Interviewer: The target is an anti-sigma factor antagonist from Desulfocurvibacter africanus: MDMEDRKENGRLVIRVSGRLDSATAPRFEERLMAAISGGEKRIAVNFESLEYISSAGLRVLLKAARELKTAGGGLALCCMRDYIREVFDLSGFVSIIPVVATEGEALNKIG

The starting binder is an antibody Fv, numbered sequentially along each chain: VH: EVQLQESGPSLVKPSQTLSLTCSVTGDSSPYDIWSWIRKFPGNKLEYMGYIFYDGFTNYHPSLKSRISITRDTSKNQYYLQLNSVTTEDTATYYCASLIKGVWGAGTTVTVSS VL: DIVLTQSPATLSVTPGDSVSLSCRASQSVNNYLHWYQQKSHESPRLLIKYASTRESGIPSRFSGSGSGTDFTLSINSVETEDFGMYFCQQIYSLPNTFGGGTKLEIK

The two are predicted to dock like this:
Amino acid sequence: MDMEDRKENGRLVIRVSGRLDSATAPRFEERLMAAISGGEKRIAVNFESLEYISSAGLRVLLKAARELKTAGGGLALCCMRDYIREVFDLSGFVSIIPVVATEGEALNKIG
Amino acid sequence: EVQLQESGPSLVKPSQTLSLTCSVTGDSSPYDIWSWIRKFPGNKLEYMGYIFYDGFTNYHPSLKSRISITRDTSKNQYYLQLNSVTTEDTATYYCASLIKGVWGAGTTVTVSS
Amino acid sequence: DIVLTQSPATLSVTPGDSVSLSCRASQSVNNYLHWYQQKSHESPRLLIKYASTRESGIPSRFSGSGSGTDFTLSINSVETEDFGMYFCQQIYSLPNTFGGGTKLEIK
Repeated sequence: MDMEDRKENGRLVIRVSGRLDSATAPRFEERLMAAISGGEKRIAVNFESLEYISSAGLRVLLKAARELKTAGGGLALCCMRDYIREVFDLSGFVSIIPVVATEGEALNKIG
Repeated sequence: EVQLQESGPSLVKPSQTLSLTCSVTGDSSPYDIWSWIRKFPGNKLEYMGYIFYDGFTNYHPSLKSRISITRDTSKNQYYLQLNSVTTEDTATYYCASLIKGVWGAGTTVTVSS
Repeated sequence: DIVLTQSPATLSVTPGDSVSLSCRASQSVNNYLHWYQQKSHESPRLLIKYASTRESGIPSRFSGSGSGTDFTLSINSVETEDFGMYFCQQIYSLPNTFGGGTKLEIK
């Protein structure tokens, strides 16, 4: 699992590639929590190159979304491949974390 | 082709535990979400909960105090336990693959004295 | 919980008729709505996912439309094999919920 990040007009964009599973989710959680404790309130996660997500990965996203909402910000996800999107949708989190098609849409969603 | 089959008792007494098994045969992805759904007399469907392919569970809030969904991946089986049943739990119970949209044939369980 | 209201409860038609079945949600579910068919003594069968995407192997006479709160399943030229129950399901919010069903029956 690899992560690349950048800032876009005060908003953090993280691109995640490879697998989000029980072995890699802790590194992703550490990155998100460090960003939030460091003051980031608006985060977009680009999943264009994500190949796999487990419940561990989903729970990290849910935790980050809750933390960002409490901080007055938000989390949005984008660019999911169809089967990743289907797993995420059927897990029941689409009403909690916005999922959109493009990075631009995700940036609009988080403000 | 994946197939699901529910099995278990057809009659359970009030206050007892209802235990059902979902047996999965055919080609199955290790990457699925397995659910239990029930249909009451009068055709009302209720989604009961799911087990994720890594073992994580999520339950309907009204059932969470008495439901358990578990699995035995070596047997390719998924289990429903529903504690402290009443006559209102009389229903046809289905297991389903959420990803494939495939349901079992259902098993009818009557709760009565 | 999001309530799904299906109408009509029963629809009596002659084979060859075209029909529309309605599903209305108590709040927006965007396009996170599926349609199922259940014939007597059979398992439910997924027909349409995400409001409008026909599942593989489903005849083209079935189509879905709508978003938000109002959804329609259309069957062009009903065939005798189409009679049975039709349910909508929302997967937008937990707990996922189902409509009460529409029975499609021969006139």

Where do they meet?

Designer: The structures and outcomes here are all computed, and none is measured. The site is mostly helical. The heavy chain covers target Tyr52 to Arg59 and one face of the helix from target Tyr83 to Ser91. The light chain meets that same helix and the following loop, out to target Ser95.

Interviewer: With that design as the baseline, what does light-chain tyrosine 32 to tryptophan do?

Designer: It is predicted to bind worse. Tryptophan still rests against target Asp89 and Val94, but the hydrogen bond to target Arg85 disappears. The larger ring apparently cannot make up for the missing hydroxyl.

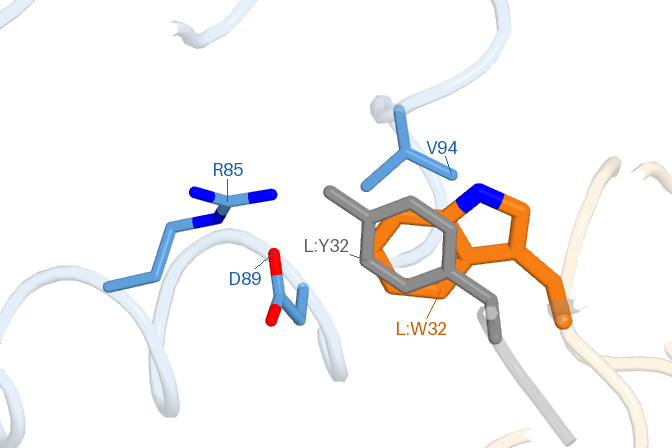
Light-chain tyrosine 32 (gray) to tryptophan (orange), with target Arg85, Asp89 and Val94 in blue. Throughout, dashed lines are the polar contacts of just the one model drawn; the discussion ignores those that don't recur across predictions.

Interviewer: And heavy-chain phenylalanine 52 to threonine?

Designer: A large predicted loss. The ring lies against target Ser54, Ser55, Leu58 and Val87, whereas threonine only grazes Ser55, probably leaving a hydrophobic patch uncovered. Neighbouring heavy-chain Tyr53 also loses its hydrogen bond to the target Ile53 backbone.

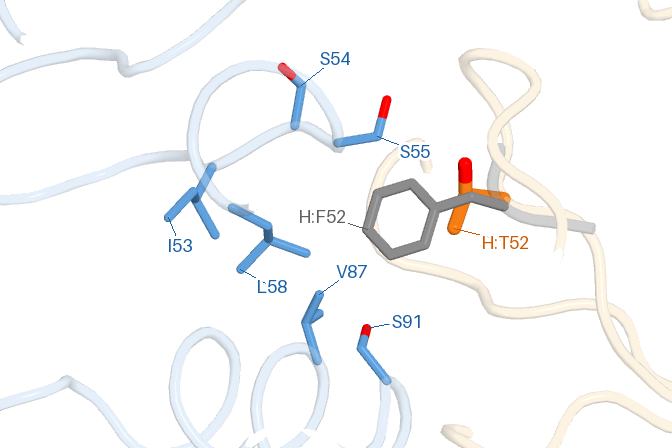
Heavy-chain phenylalanine 52 to threonine, with target Ser54, Ser55, Leu58 and Val87.

Interviewer: What about heavy-chain aspartate 54 to histidine with light-chain isoleucine 91 to histidine?

Designer: The pair is predicted to destabilize the complex greatly. In the baseline, the aspartate hydrogen-bonds to the backbone and side chain of target Ser55, and the isoleucine touches target Leu90. The variant has no reliable pose, so its contacts cannot explain the result.

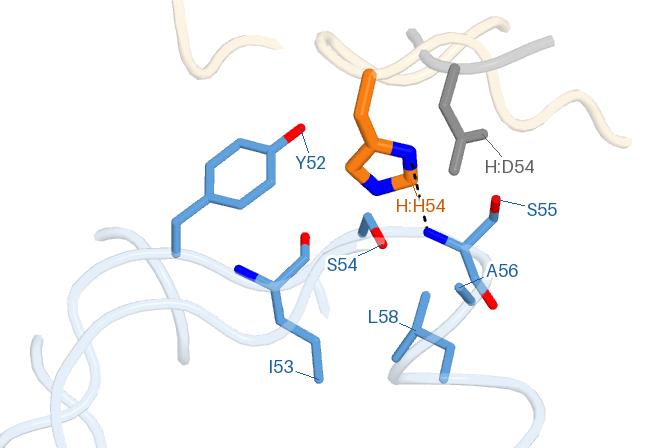
Heavy-chain aspartate 54 to histidine, near target Ser54, Ser55 and Ala56.

Interviewer: Heavy-chain aspartate 54 to asparagine, plus light-chain tyrosine 32 to valine?

Designer: That is expected to hurt badly. It removes the charge beside target Ser55 and the hydroxyl that reaches target Arg85. Either could matter, but the variant's placement is too uncertain to interpret.

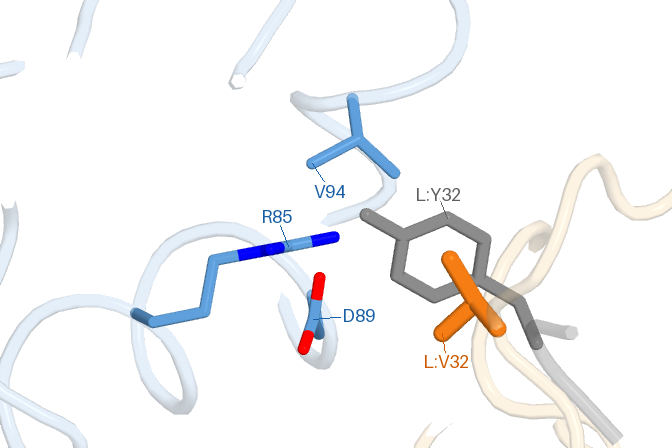
Light-chain tyrosine 32 to valine, with target Arg85, Asp89 and Val94.

Interviewer: How does heavy-chain tyrosine 50 to isoleucine fare?

Designer: It gives a predicted loss. Tyrosine leans on target Ser91 and hydrogen-bonds to its backbone. Isoleucine, shorter and nonpolar, merely brushes target Leu90. Heavy-chain Phe52 and Ile99 also come away from target Val87, suggesting that the tyrosine helps seat its neighbours.

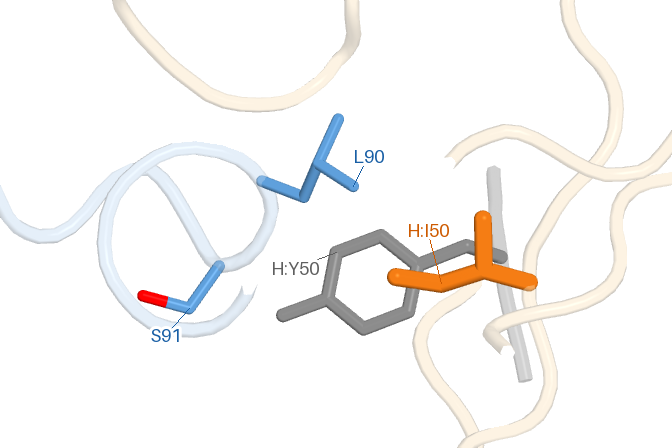
Heavy-chain tyrosine 50 to isoleucine, beside target Leu90 and Ser91.

Interviewer: Within the heavy chain, aspartate 54 to asparagine and phenylalanine 56 to leucine?

Designer: This variant is predicted to bind far worse. Asparagine bonds to the backbone of target Ile53 instead of Ser55, and leucine loses the ring's close fit against target Ser55 and Arg59. Heavy-chain Tyr50 also leaves target Ser91. Neither substitution can be blamed alone.

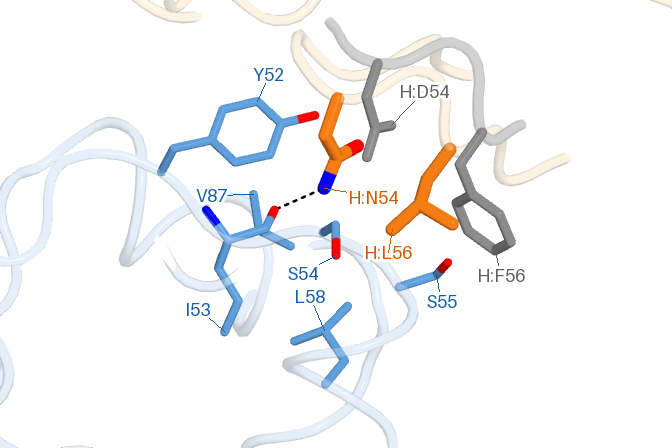
Heavy-chain aspartate 54 to asparagine and phenylalanine 56 to leucine, near target Ile53, Ser55 and Leu58, with the baseline laid onto the new pose.

Interviewer: Light-chain tyrosine 50 to tryptophan?

Designer: Predicted binding is about the same, so the baseline stays. The hydrogen bond to target Asp89 goes, but tryptophan covers target Asp89 and Leu90, and light-chain Tyr32 picks up a bond to that aspartate. These changes may offset each other.

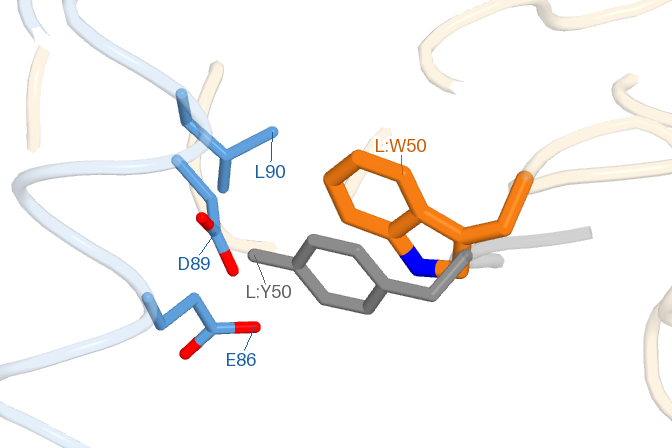
Light-chain tyrosine 50 to tryptophan, with target Glu86, Asp89 and Leu90.

Interviewer: What happens with heavy-chain aspartate 54 to serine?

Designer: A large predicted loss, with no dependable pose. Here the aspartate is changed alone. Target Ser55 sits at the start of a helix, where exposed backbone amides tend to welcome a negative charge, and a short, neutral serine is plausibly a poor replacement.

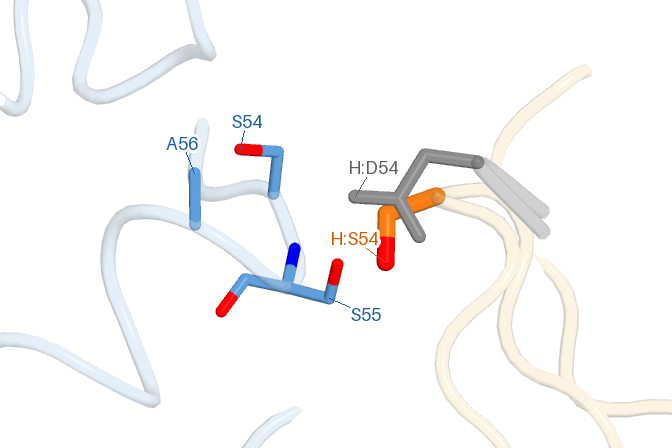
Heavy-chain aspartate 54 to serine, laid onto the baseline pose beside target Ser54, Ser55 and Ala56.

Interviewer: And light-chain asparagine 96 to lysine?

Designer: It is predicted to stabilize the complex and becomes the baseline. Asparagine, in CDR-L3, makes no lasting target contact, while the longer lysine hydrogen-bonds to the backbone of target Leu90. Light-chain Leu94 also gains contact with target Phe93. Together these seem to outweigh heavy-chain Ile99 parting from target Leu90.

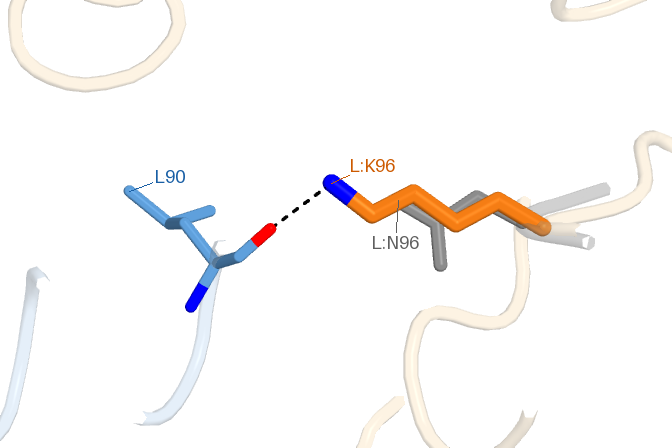
Light-chain asparagine 96 to lysine, beside target Leu90.

Interviewer: Heavy-chain phenylalanine 52 to tyrosine?

Designer: That is expected to hurt greatly. The ring keeps target Ser55 and Leu58 and gains a hydrogen bond to target Ser91, but loses target Ser54 and Val87. Heavy-chain Tyr53 lets go of target Ile53 and Val87 too. Accommodating the hydroxyl probably disturbs the fit of CDR-H2.

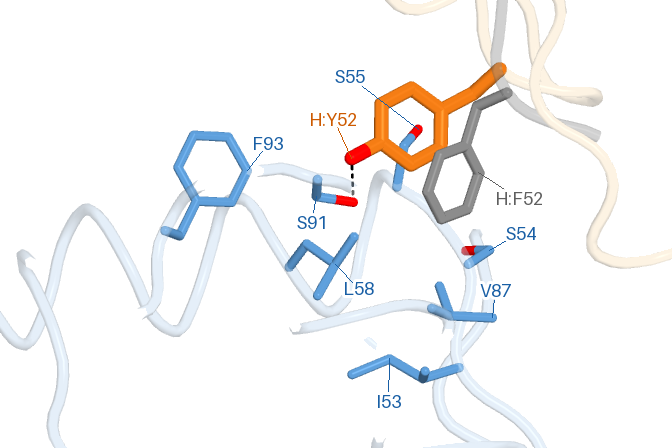
Heavy-chain phenylalanine 52 to tyrosine, with target Ser55, Leu58, Val87 and Ser91.

Interviewer: What of light-chain isoleucine 91 to phenylalanine?

Designer: A predicted gain, carried into the baseline. With light-chain Lys96 present, isoleucine only skims the target. Phenylalanine settles against target Asp89 and Leu90, likely filling space that the smaller side chain leaves open.

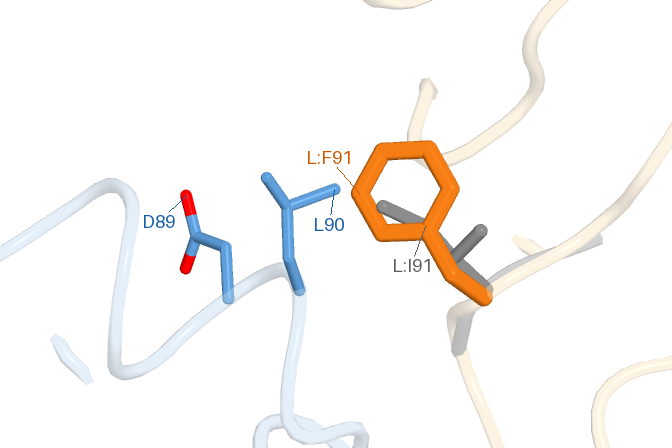
Light-chain isoleucine 91 to phenylalanine, with target Asp89 and Leu90.

Interviewer: Heavy-chain tyrosine 50 to histidine, together with light-chain lysine 96 to arginine?

Designer: They are predicted to destabilize the complex. Arginine keeps the backbone bond to target Leu90 and lies against that residue, although heavy-chain Leu98 loses it. Histidine hardly reaches target Ser91 and drops the hydrogen bond there. That makes histidine a plausible cause, but it is not isolated.

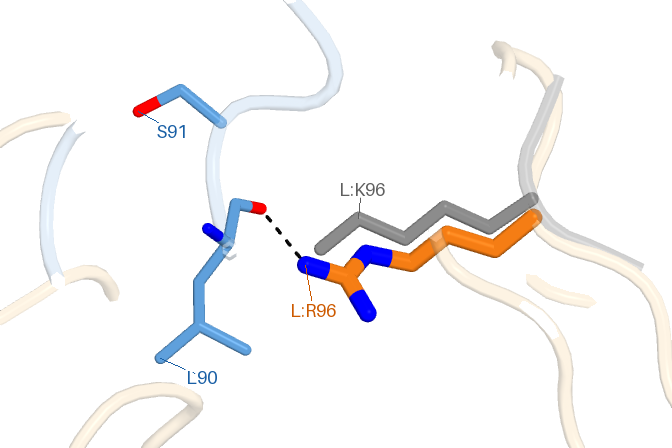
Light-chain lysine 96 to arginine, near target Leu90 and Ser91.

Interviewer: Heavy-chain phenylalanine 52 to leucine and aspartate 54 to glutamine?

Designer: The combination is predicted to bind much worse. Leucine makes only glancing contact with target Leu58 and Ser91. Glutamine reaches target Tyr52, but now bonds to target Ser55 only through its own backbone. New contacts elsewhere apparently cannot replace the ring and the carboxylate.

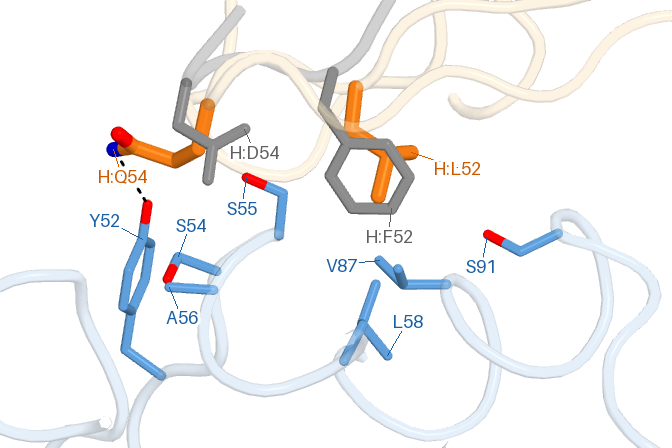
Heavy-chain phenylalanine 52 to leucine and aspartate 54 to glutamine, with target Tyr52, Ser55, Leu58 and Ser91.

Interviewer: How about heavy-chain tyrosine 31 to lysine and leucine 98 to glutamate?

Designer: The pair is expected to help, and both join the baseline. Lysine keeps the contact with target Tyr52 and adds target Tyr83, which also hydrogen-bonds to the lysine's backbone. Glutamate touches target Leu90 as leucine does, and heavy-chain Ile33 and Ile99 close in on it too. Tighter packing may explain the gain, though the credit cannot be divided.

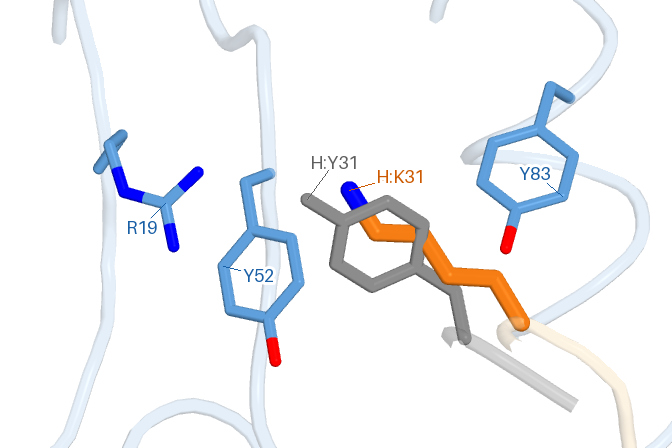
Heavy-chain tyrosine 31 to lysine, with target Arg19, Tyr52 and Tyr83.

Interviewer: Heavy-chain phenylalanine 52 to histidine?

Designer: A predicted loss. Close packing gives way to faint contact with target Ser55, Leu58, Val87 and Ser91. A smaller, more polar ring seems less suited to this partly hydrophobic surface.

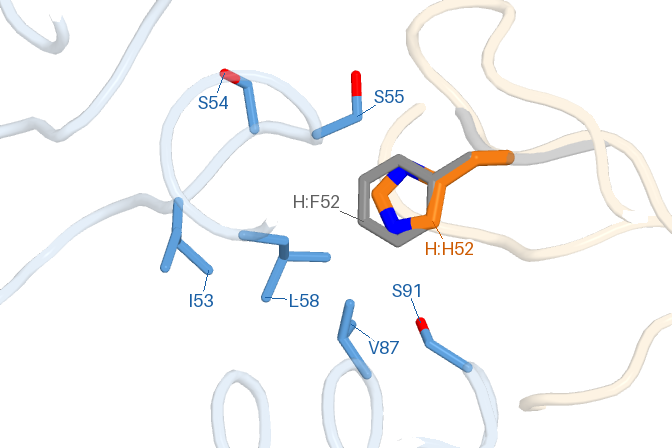
Heavy-chain phenylalanine 52 to histidine, among target Ser55, Leu58, Val87 and Ser91.

Interviewer: And heavy-chain phenylalanine 52 to serine with light-chain tyrosine 32 to methionine?

Designer: This is predicted to destabilize the complex severely. Serine holds none of the phenylalanine's contacts. Methionine stays against target Asp89 and Val94 but lacks the bond to target Arg85. Both may contribute, judging by the single substitutions at these positions.

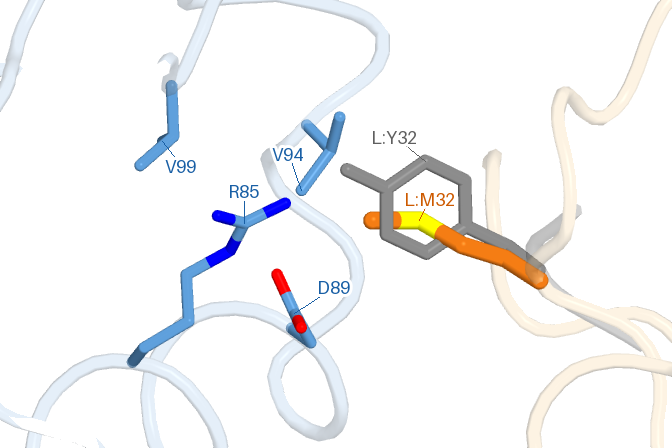
Light-chain tyrosine 32 to methionine, with target Arg85, Asp89 and Val94.

Interviewer: What does light-chain tyrosine 50 to asparagine do?

Designer: It is predicted to be roughly neutral and is not kept. Asparagine gives up the packing and hydrogen bond with target Asp89, and heavy-chain Glu98 loses target Leu90. The contacts do not explain why this costs so little.

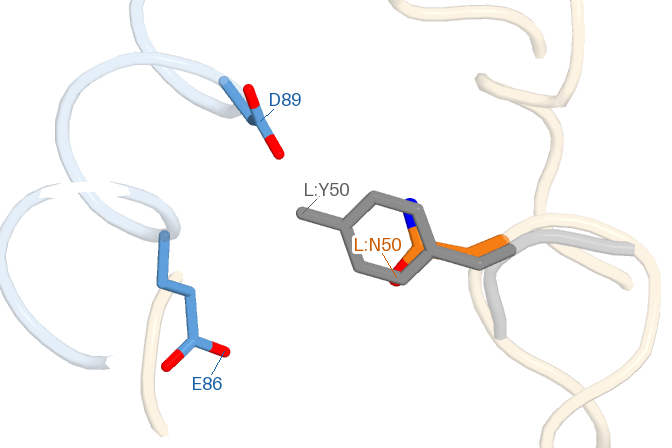
Light-chain tyrosine 50 to asparagine, near target Glu86 and Asp89.

Interviewer: Heavy-chain aspartate 54 to asparagine with light-chain phenylalanine 91 to leucine?

Designer: The predicted loss is large. Asparagine again trades target Ser55 for the target Ile53 backbone, while leucine keeps target Leu90 but not Asp89. Heavy-chain Lys31 also loses its contact with target Tyr52 and its bond to target Tyr83. Each substitution's share is unknown.

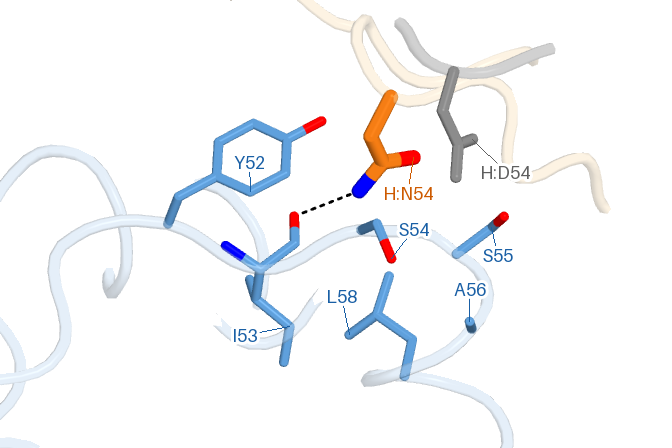
Heavy-chain aspartate 54 to asparagine, with target Ile53, Ser54 and Ser55.

Interviewer: Which design comes out best overall?

Designer: The one carrying light-chain asparagine 96 to lysine and isoleucine 91 to phenylalanine, with heavy-chain tyrosine 31 to lysine and leucine 98 to glutamate. It is predicted to bind far better than the start, and its interface is modelled with confidence.

Its sequence is: VH: EVQLQESGPSLVKPSQTLSLTCSVTGDSSPKDIWSWIRKFPGNKLEYMGYIFYDGFTNYHPSLKSRISITRDTSKNQYYLQLNSVTTEDTATYYCASEIKGVWGAGTTVTVSS VL: DIVLTQSPATLSVTPGDSVSLSCRASQSVNNYLHWYQQKSHESPRLLIKYASTRESGIPSRFSGSGSGTDFTLSINSVETEDFGMYFCQQFYSLPKTFGGGTKLEIK

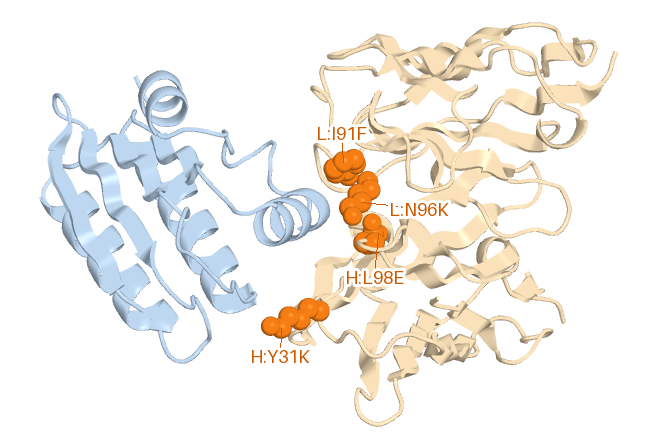
The whole final complex, with the target pale blue, the binder pale orange and the substituted side chains as orange spheres.

Interviewer: So what does this target want from a binder?

Designer: The predictions favor keeping the core of CDR-H2: heavy-chain Phe52 as a nonpolar ring against target Leu58 and Val87, and heavy-chain Asp54 as a short carboxylate at target Ser55. They also favor tyrosines at heavy-chain 50 and light-chain 32, reaching the target Ser91 backbone and target Arg85 respectively.

The predicted gains gather around target Leu90, with a long hydrogen-bond donor at light-chain 96 and an aromatic ring at light-chain 91. Heavy-chain Lys31 and Glu98 are supported only as a pair. Light-chain 50 looks tolerant, accepting tryptophan or asparagine.

The predictions argue against shrinking heavy-chain Phe52 or making it more polar, even by one hydroxyl, against removing the charge of heavy-chain Asp54, and against giving up the hydrogen bonds of heavy-chain Tyr50 and light-chain Tyr32.